# Fitting a nanobody to an archaeal PRC-barrel protein

## The starting interface

The starting design is a 118-residue nanobody that sets all three binding loops against an archaeal PRC-barrel domain-containing protein. All structures and effects on binding here are a prediction model's plausible guesses, not measurements.

Target sequence: MVKYAIARQLAGKRIITTDGEELGRIVDLYINDVNGKIERVLIEPNPDSSLAERAEKEGAGLITLPYSSVLDVKDVMVVDRRELATA

Starting design: QVQLQESGGGLVQAGGSLRLSCAASGYTFNILRMGWYRQAPGKEREFVAAIYYLGTAYYADSVKGRFTISRDNAKNTVYLQMNSLKPEDTAVYYCAARKPGYNSPSYWGQGTQVTVSS

Folding the sequences together gives this model.
């Protein structure tokens, strides 16, 4: 189960694709109550990123990705470019 | 699957404060965007505020700076602190929950009446 304090450490991290494009930064999460795992990340998009423009919209100017698309988390979150949604 | 129960409504003078609570039951509280909507007599239901798991919050322009939404994830409860109330805030206030990927809430409470006297 993800604790709030651990999930809090993800907020503000920059999100970069595997080919180096900056999509934005993490602002919030959806948590699956049944298994206690992160379900989705909510992202404030980089207005200069064409990949972010094509990502799944959450609303309120945010985009979203499933947490399964995340390959690595250090100072930045790295996502697989191929997991970006196209309409 | 999710049931929502509002409380805390009532009558208050203009300039006063109220705190609304919304208790959620069910197993999916943290996978939902929680929020408040309101409906005044003769008007359509309108968005008031919403909040995500880590506390990221959004507000309608008409309530920014006066209302604060918050959540207690351990208690499955959402709050709306309403300060500097105006007669125009008079409405039935609804707690609502939206699933990821949906445009509008899937779950609604029964509503609680807020009346602001001038």

Numbering runs sequentially along each chain, not by an antibody scheme. Residues belong to the binder unless marked as the target's.

CDR1 pairs backbone to backbone with a target strand at Ile31 and hydrogen-bonds to target Asp33. CDR2 surrounds target Asp28, with Tyr53 and Leu54 resting against a target helix. In CDR3, Arg98 forms a salt bridge with target Glu58, while Pro100 lies against target Tyr30 and Arg40.

Each mutant is built from, and compared with, the working design, meaning the best so far.

## CDR2 and the loops beside it

Gain, loss or no change from R33P+Y53M?

Result: A large predicted loss. Tyr53 lies against target Tyr4 and Ile31, while Arg33 only grazes target Tyr30. The mutant cannot be placed reliably, perhaps because methionine lacks the flat ring or because proline constrains the backbone.

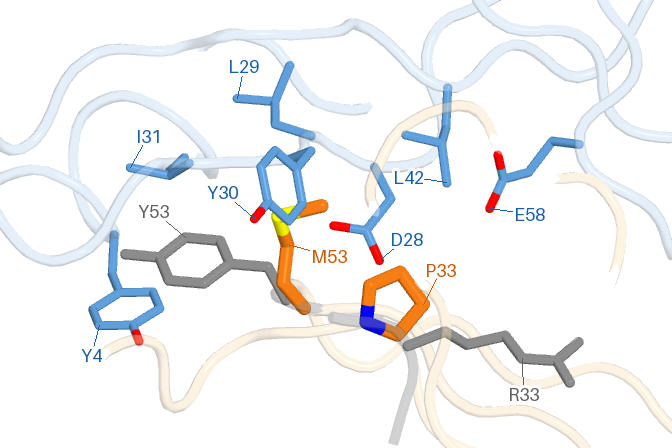
Y53M and R33P near target Tyr4, Tyr30 and Ile31, with old side chains gray, new ones orange and target residues blue. Here and below, any dashes link polar atoms that lie close in one sampled model; a bond that most other predictions lack is treated as absent in the text.

How does R33K+L54S affect the bound state?

Result: The modelled complex is greatly destabilised, with no dependable pose. Lysine keeps the charge at position 33, while small, polar serine probably cannot fill Leu54's niche among target Tyr4, Ala7, Arg8, Asp28 and Leu29.

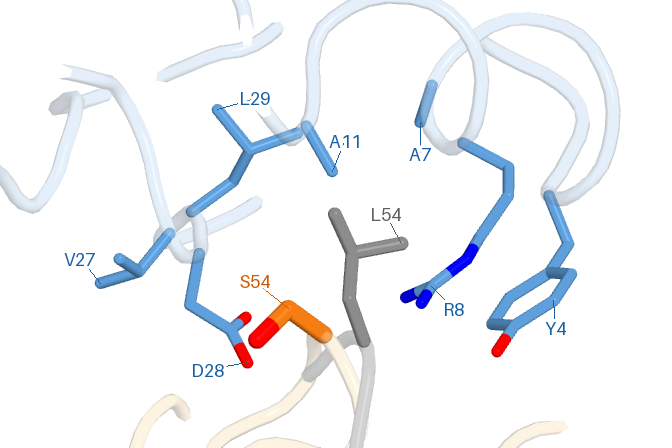
L54S, laid onto the earlier pose, near target Tyr4, Ala7 and Leu29.

Which binds more tightly, Y53I+R98H or the working design?

Result: The working design, by a wide predicted margin. The mutant's position is uncertain. It gives up the ring at 53, and histidine, shorter and mostly neutral, is unlikely to reproduce Arg98's salt bridge to target Glu58.

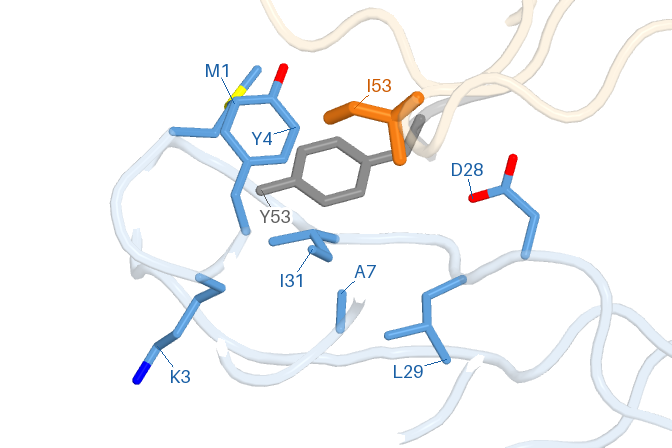
Y53I beside target Tyr4, Asp28 and Ile31.

Does I31V+G101R reduce affinity?

Result: No, predicted affinity increases, and this mutant becomes the working design. Where Gly101 hardly reaches the target, arginine forms a salt bridge with target Glu56 and lies against target Arg40 despite their like charges. In this model, Val31 only brushes target Asp33, whereas isoleucine pairs with the target strand and touches target Glu39. The new salt bridge plausibly helps, but neither change is tested alone.

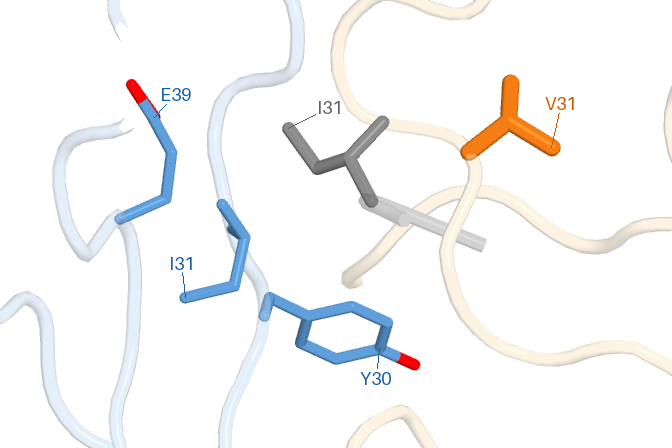
I31V near target Tyr30, Ile31 and Glu39.

Does Y52V+T56E raise, lower or preserve binding?

Result: It sharply lowers predicted binding and leaves no trustworthy pose. Tyr52 spans target Asp28, Tyr30 and Leu42 and hydrogen-bonds to target Glu58, a reach valine lacks. Thr56 hydrogen-bonds to target Asp28, which would probably repel a glutamate.

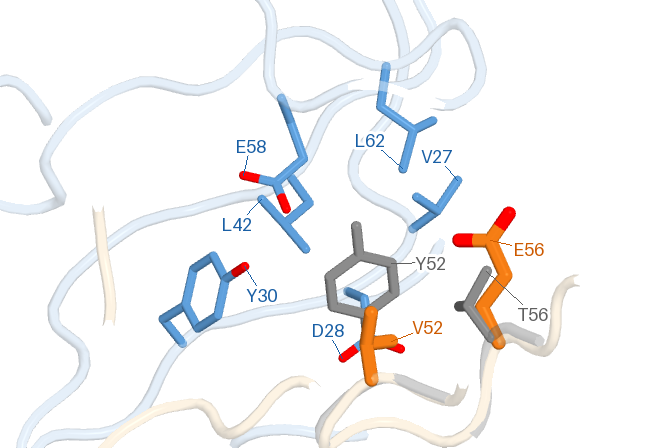
Y52V and T56E, laid onto the earlier pose, near target Asp28, Tyr30 and Glu58.

## The CDR1 edge and the surface around target Tyr30

Is Y27N+F29Y a gain or a loss for binding?

Result: Seemingly neither; the prediction is a wash, and the working design stays. Asn27 only skims target Val34, which Tyr27 rests on, while Tyr29 makes a backbone hydrogen bond to target Asp33. This edge appears tolerant, though the changes could offset each other.

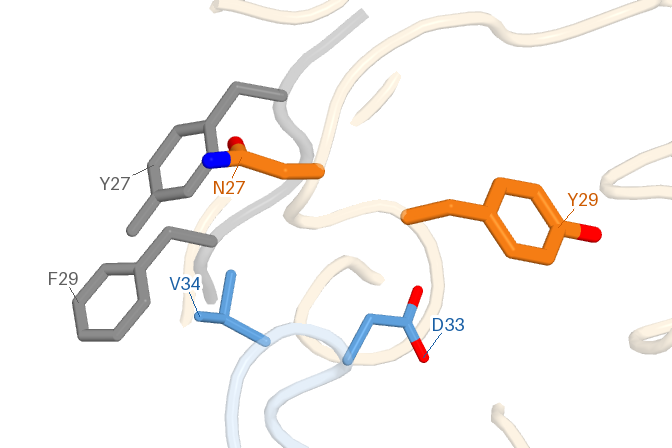
F29Y and Y27N beside target Asp33 and Val34, with the old binder laid onto the new pose.

Gain, loss or no change from R33K+Y52F?

Result: A predicted loss. Lys33 settles against target Tyr30, and Phe52 keeps the ring's contacts while adding target Leu62. The hydrogen bond to target Glu58 disappears with the hydroxyl, however, and the extra packing may not repay it.

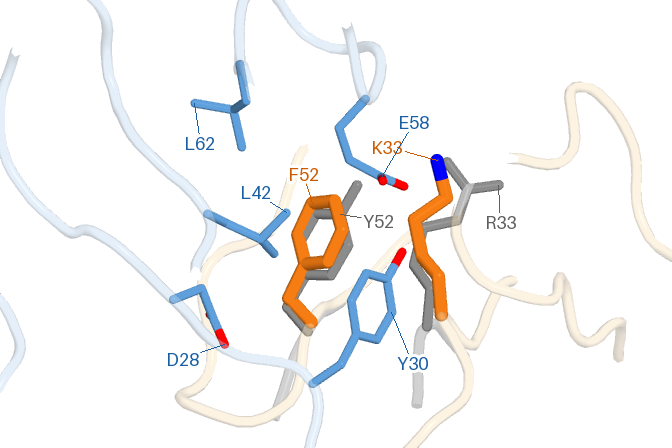
Y52F and R33K near target Tyr30, Glu58 and Leu62.

How would you characterise the impact of R98H+P100I on the bound state?

Result: It is strongly destabilised in the model. His98 holds no lasting contact, forfeiting Arg98's salt bridge and hydrogen bond to target Glu58. Ile100 keeps proline's contact with target Tyr30 but not target Arg40, and Arg101 loses its packing too. CDR3 seems to loosen as a unit.

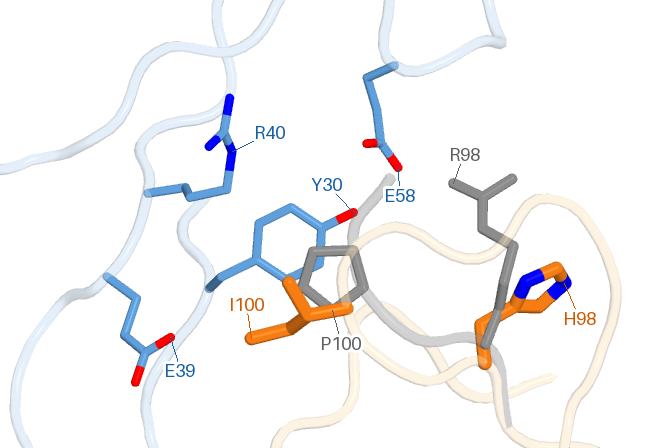
P100I and R98H near target Tyr30, Arg40 and Glu58.

## The target helix and the flanking binder loops

Compare F29E+L54K with the working design: which binds more tightly?

Result: The working design is predicted to bind far more tightly, and the mutant finds no clear seat. Lysine brings positive charge into Leu54's niche beside target Arg8, while Glu29 puts an acid near target Asp33. Either could cause repulsion.

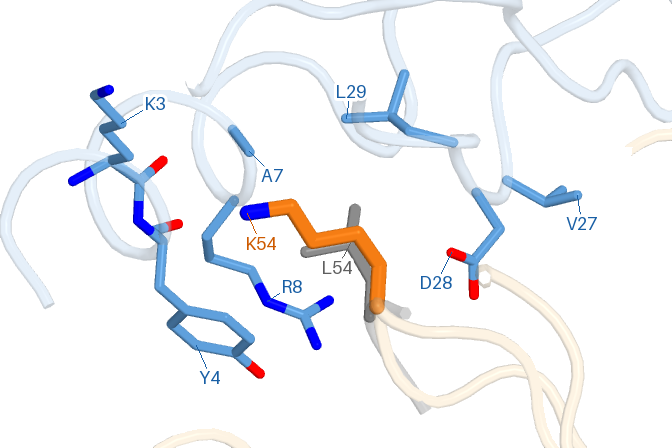
L54K, laid onto the earlier pose, near target Tyr4, Arg8 and Asp28.

Does Y53W+R101N reduce affinity?

Result: Yes, computed affinity decreases. Trp53 keeps tyrosine's contacts and adds target Ala7 and Leu29. Asn101 trades the salt bridge for hydrogen bonds to target Glu56 and Glu58, and Tyr27 comes away from target Val34. The larger ring may fail to offset these losses, or may itself fit less well.

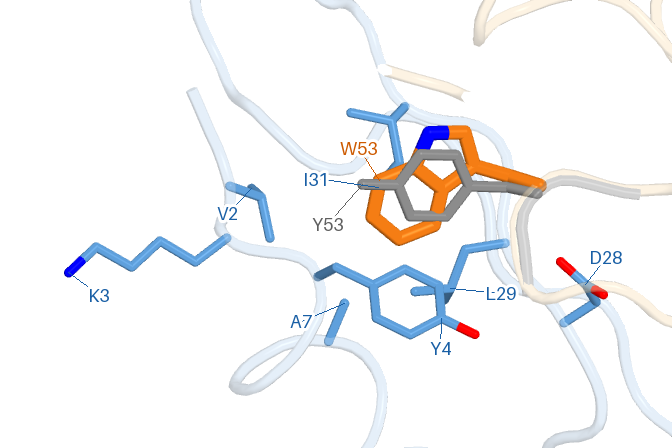
Y53W among target Tyr4, Ala7, Leu29 and Ile31.

Is binding raised, lowered or preserved by L32F+L54R?

Result: It is greatly lowered in the prediction, and the pose is unresolved. Leu32 makes only glancing contact with target Tyr30, so a bulkier ring might act through loop shape. Arg54 would put a long, charged chain where leucine nestles beside target Arg8.

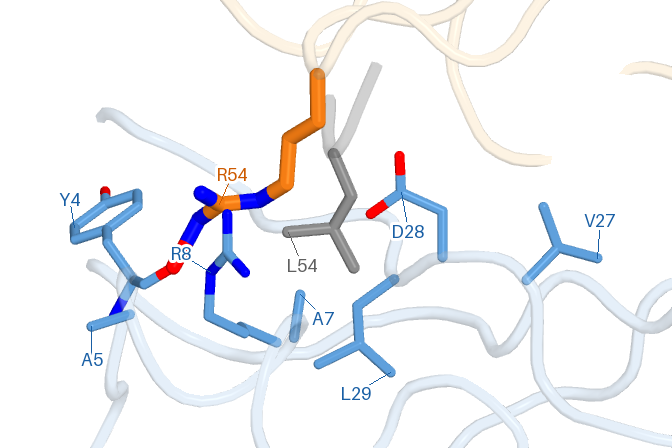
L54R near target Tyr4, Ala7 and Arg8.

Would you call L32E+L54M a gain or a loss?

Result: A large loss, as modelled. Glu32, like leucine, only grazes target Tyr30. Met54 reaches target Ala11 but loses contact with target Tyr4 and the backbone hydrogen bond to target Arg8. Hydrophobicity alone may not suffice at 54, although the new charge at 32 could also cost.

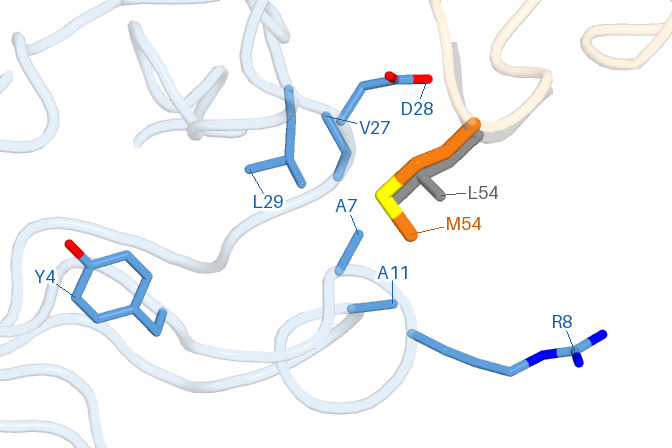
L54M among target Tyr4, Arg8 and Ala11.

Gain, loss or no change from L54F+R101G?

Result: A heavy predicted loss, with no reliable placement. Returning to Gly101 removes the side chain that pairs with target Glu56, and phenylalanine may be too broad and rigid for leucine's niche.

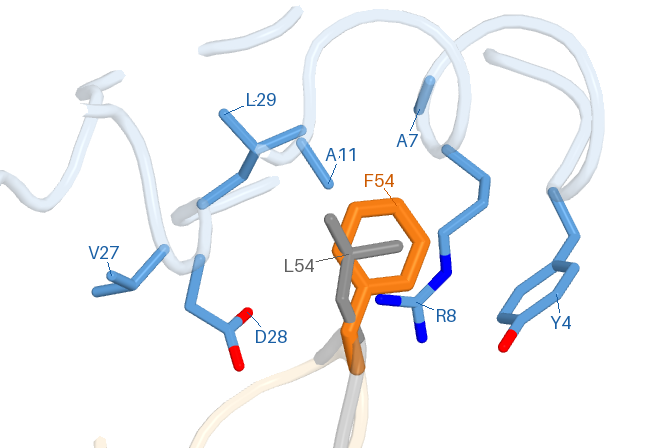
L54F near target Ala7, Arg8 and Leu29.

What does F29E+Y53R do to the bound state?

Result: The computed complex is severely destabilised, and its geometry is uncertain. Arg53 would offer charge where tyrosine lays a ring against target Tyr4 and Ile31. Glu29 again risks repelling target Asp33.

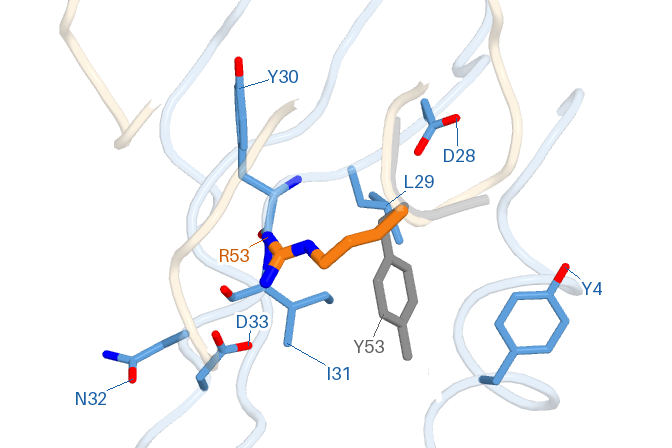
Y53R, laid onto the earlier pose, near target Tyr4, Ile31 and Asp33.

Which holds the target more tightly, N30H+L54R or the working design?

Result: The working design, by far, in the prediction. No convincing pose emerges. Arginine again replaces the closely fitted Leu54, and histidine may disturb the strand edge where Asn30 lightly meets target Ile31 and Asp33.

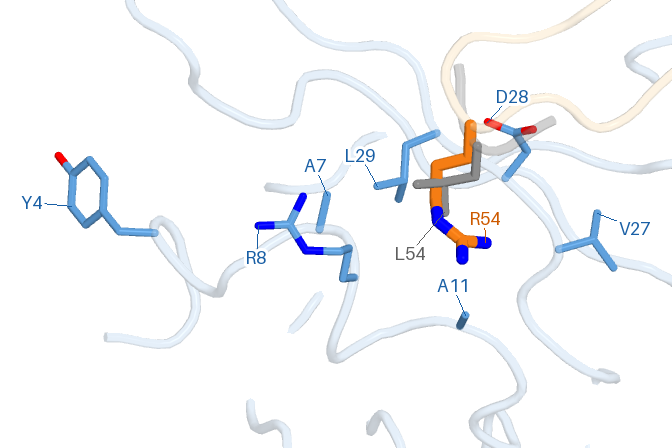
L54R beside target Arg8, Ala11 and Asp28.

## Contacts along the target's loops and strands

Does P100L+R101Y reduce affinity?

Result: Yes, expected affinity falls steeply, and the binder cannot be confidently positioned. Leucine removes the rigid proline against target Tyr30 and Arg40, while tyrosine cannot form a salt bridge with target Glu56. Both loop shape and charge may suffer.

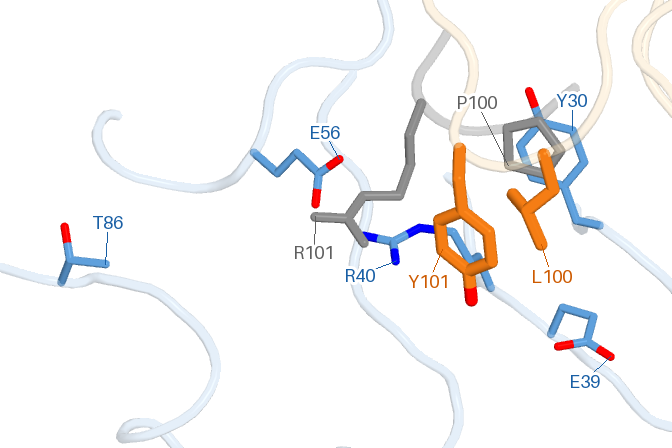
R101Y and P100L near target Tyr30, Arg40 and Glu56.

Does T28M+R33H raise, lower or preserve binding?

Result: It lowers predicted binding. Two faint contacts become firmer: Met28 makes a backbone hydrogen bond to target Asp33, and His33 leans on target Tyr30. Tyr52 also reaches target Leu62. These contacts do not explain the loss.

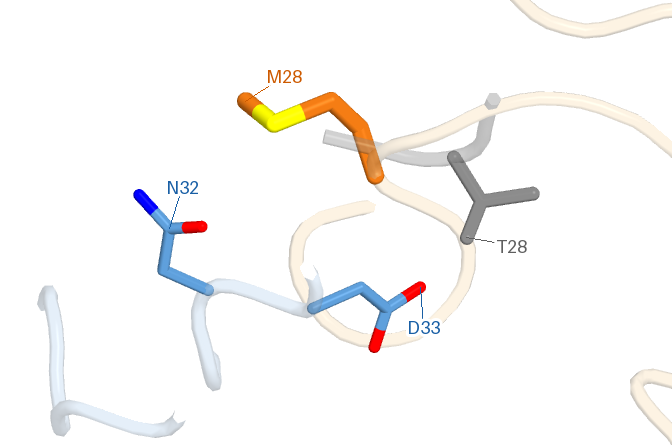
T28M beside target Asn32 and Asp33.

Is T28N+Y58F a gain or a loss, in your view?

Result: A predicted gain, and this mutant becomes the working design. Asn28 hydrogen-bonds to the backbone of target Asp33, which threonine only brushes. Phe58 keeps tyrosine's contacts with target Ala60 and Leu62, a nonpolar patch that seems not to need the hydroxyl. Either change, or both, may help.

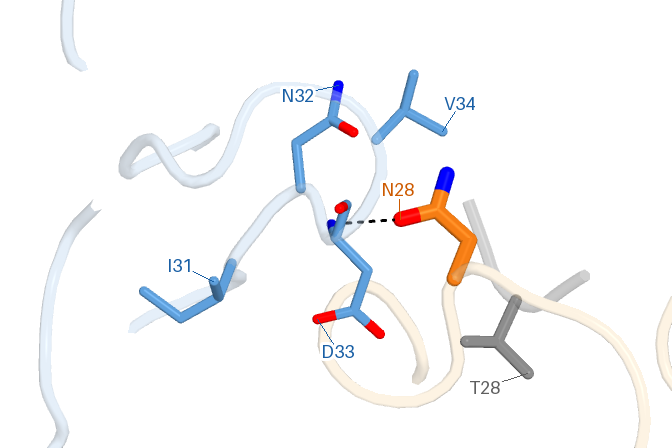
T28N near target Asn32, Asp33 and Val34.

Gain, loss or no change from L54I+T56S?

Result: A large predicted loss, without a credible pose. Isoleucine branches closer to the backbone than leucine, and serine keeps Thr56's hydroxyl but drops its methyl group. Even these small differences may upset the turn around target Asp28.

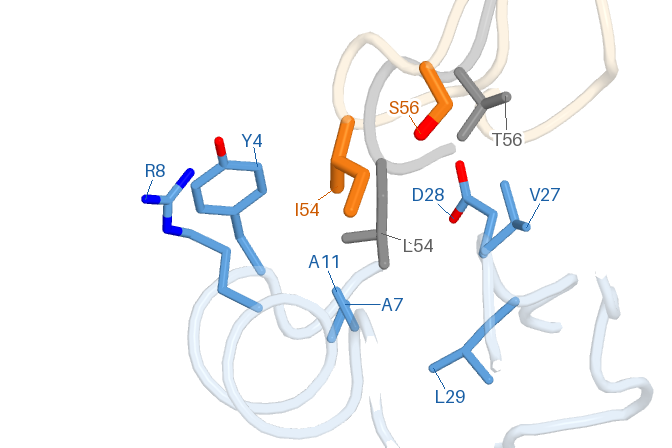
L54I and T56S near target Arg8, Val27 and Asp28.

## The whole complex

The best design carries T28N+I31V+Y58F+G101R and is predicted to bind far better than the start.

Final design: QVQLQESGGGLVQAGGSLRLSCAASGYNFNVLRMGWYRQAPGKEREFVAAIYYLGTAFYADSVKGRFTISRDNAKNTVYLQMNSLKPEDTAVYYCAARKPRYNSPSYWGQGTQVTVSS

Its interface is modelled with confidence. Here Val31 does pair with the backbone of target Ile31, and Asn30 hydrogen-bonds to target Ile31 and Asp33, contacts that appear fainter in some intermediate models.

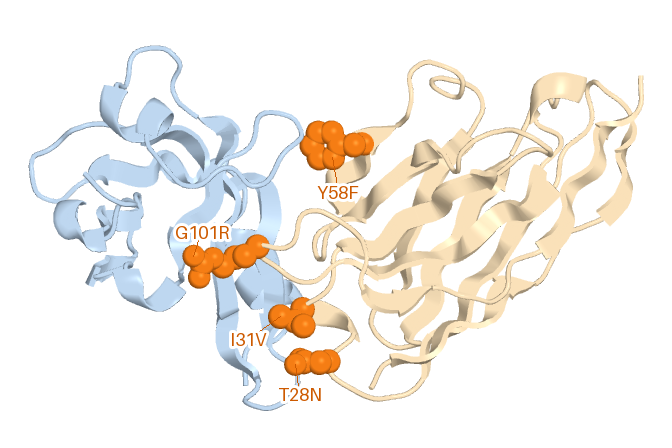
The final complex, with the target pale blue, the binder pale orange and side chains that differ from the start as orange spheres.

## What this target wants

Every mutant carries two changes, so preferences at single positions are inferences.

The predictions favour an intact CDR2 core: Tyr52 with its hydroxyl on target Glu58, an aromatic ring at 53, leucine at 54 against the helix, and Thr56 bonded to target Val27 and Asp28. Every mutant replacing Leu54 fares far worse, whether the substitute is small, charged, aromatic or similarly hydrophobic.

In CDR3, they favour long, positive side chains at 98 and 101 for target Glu58 and Glu56, with proline at 100. At the edges, they favour Asn28 together with Phe58 and retain backbone pairing through positions 30 and 31, while 27 and 29 show some latitude.

They argue against charge at 53 or 54, an acid facing target Asp28, and replacing Arg33 merely because it makes little contact. Added contacts alone do not ensure better predicted binding.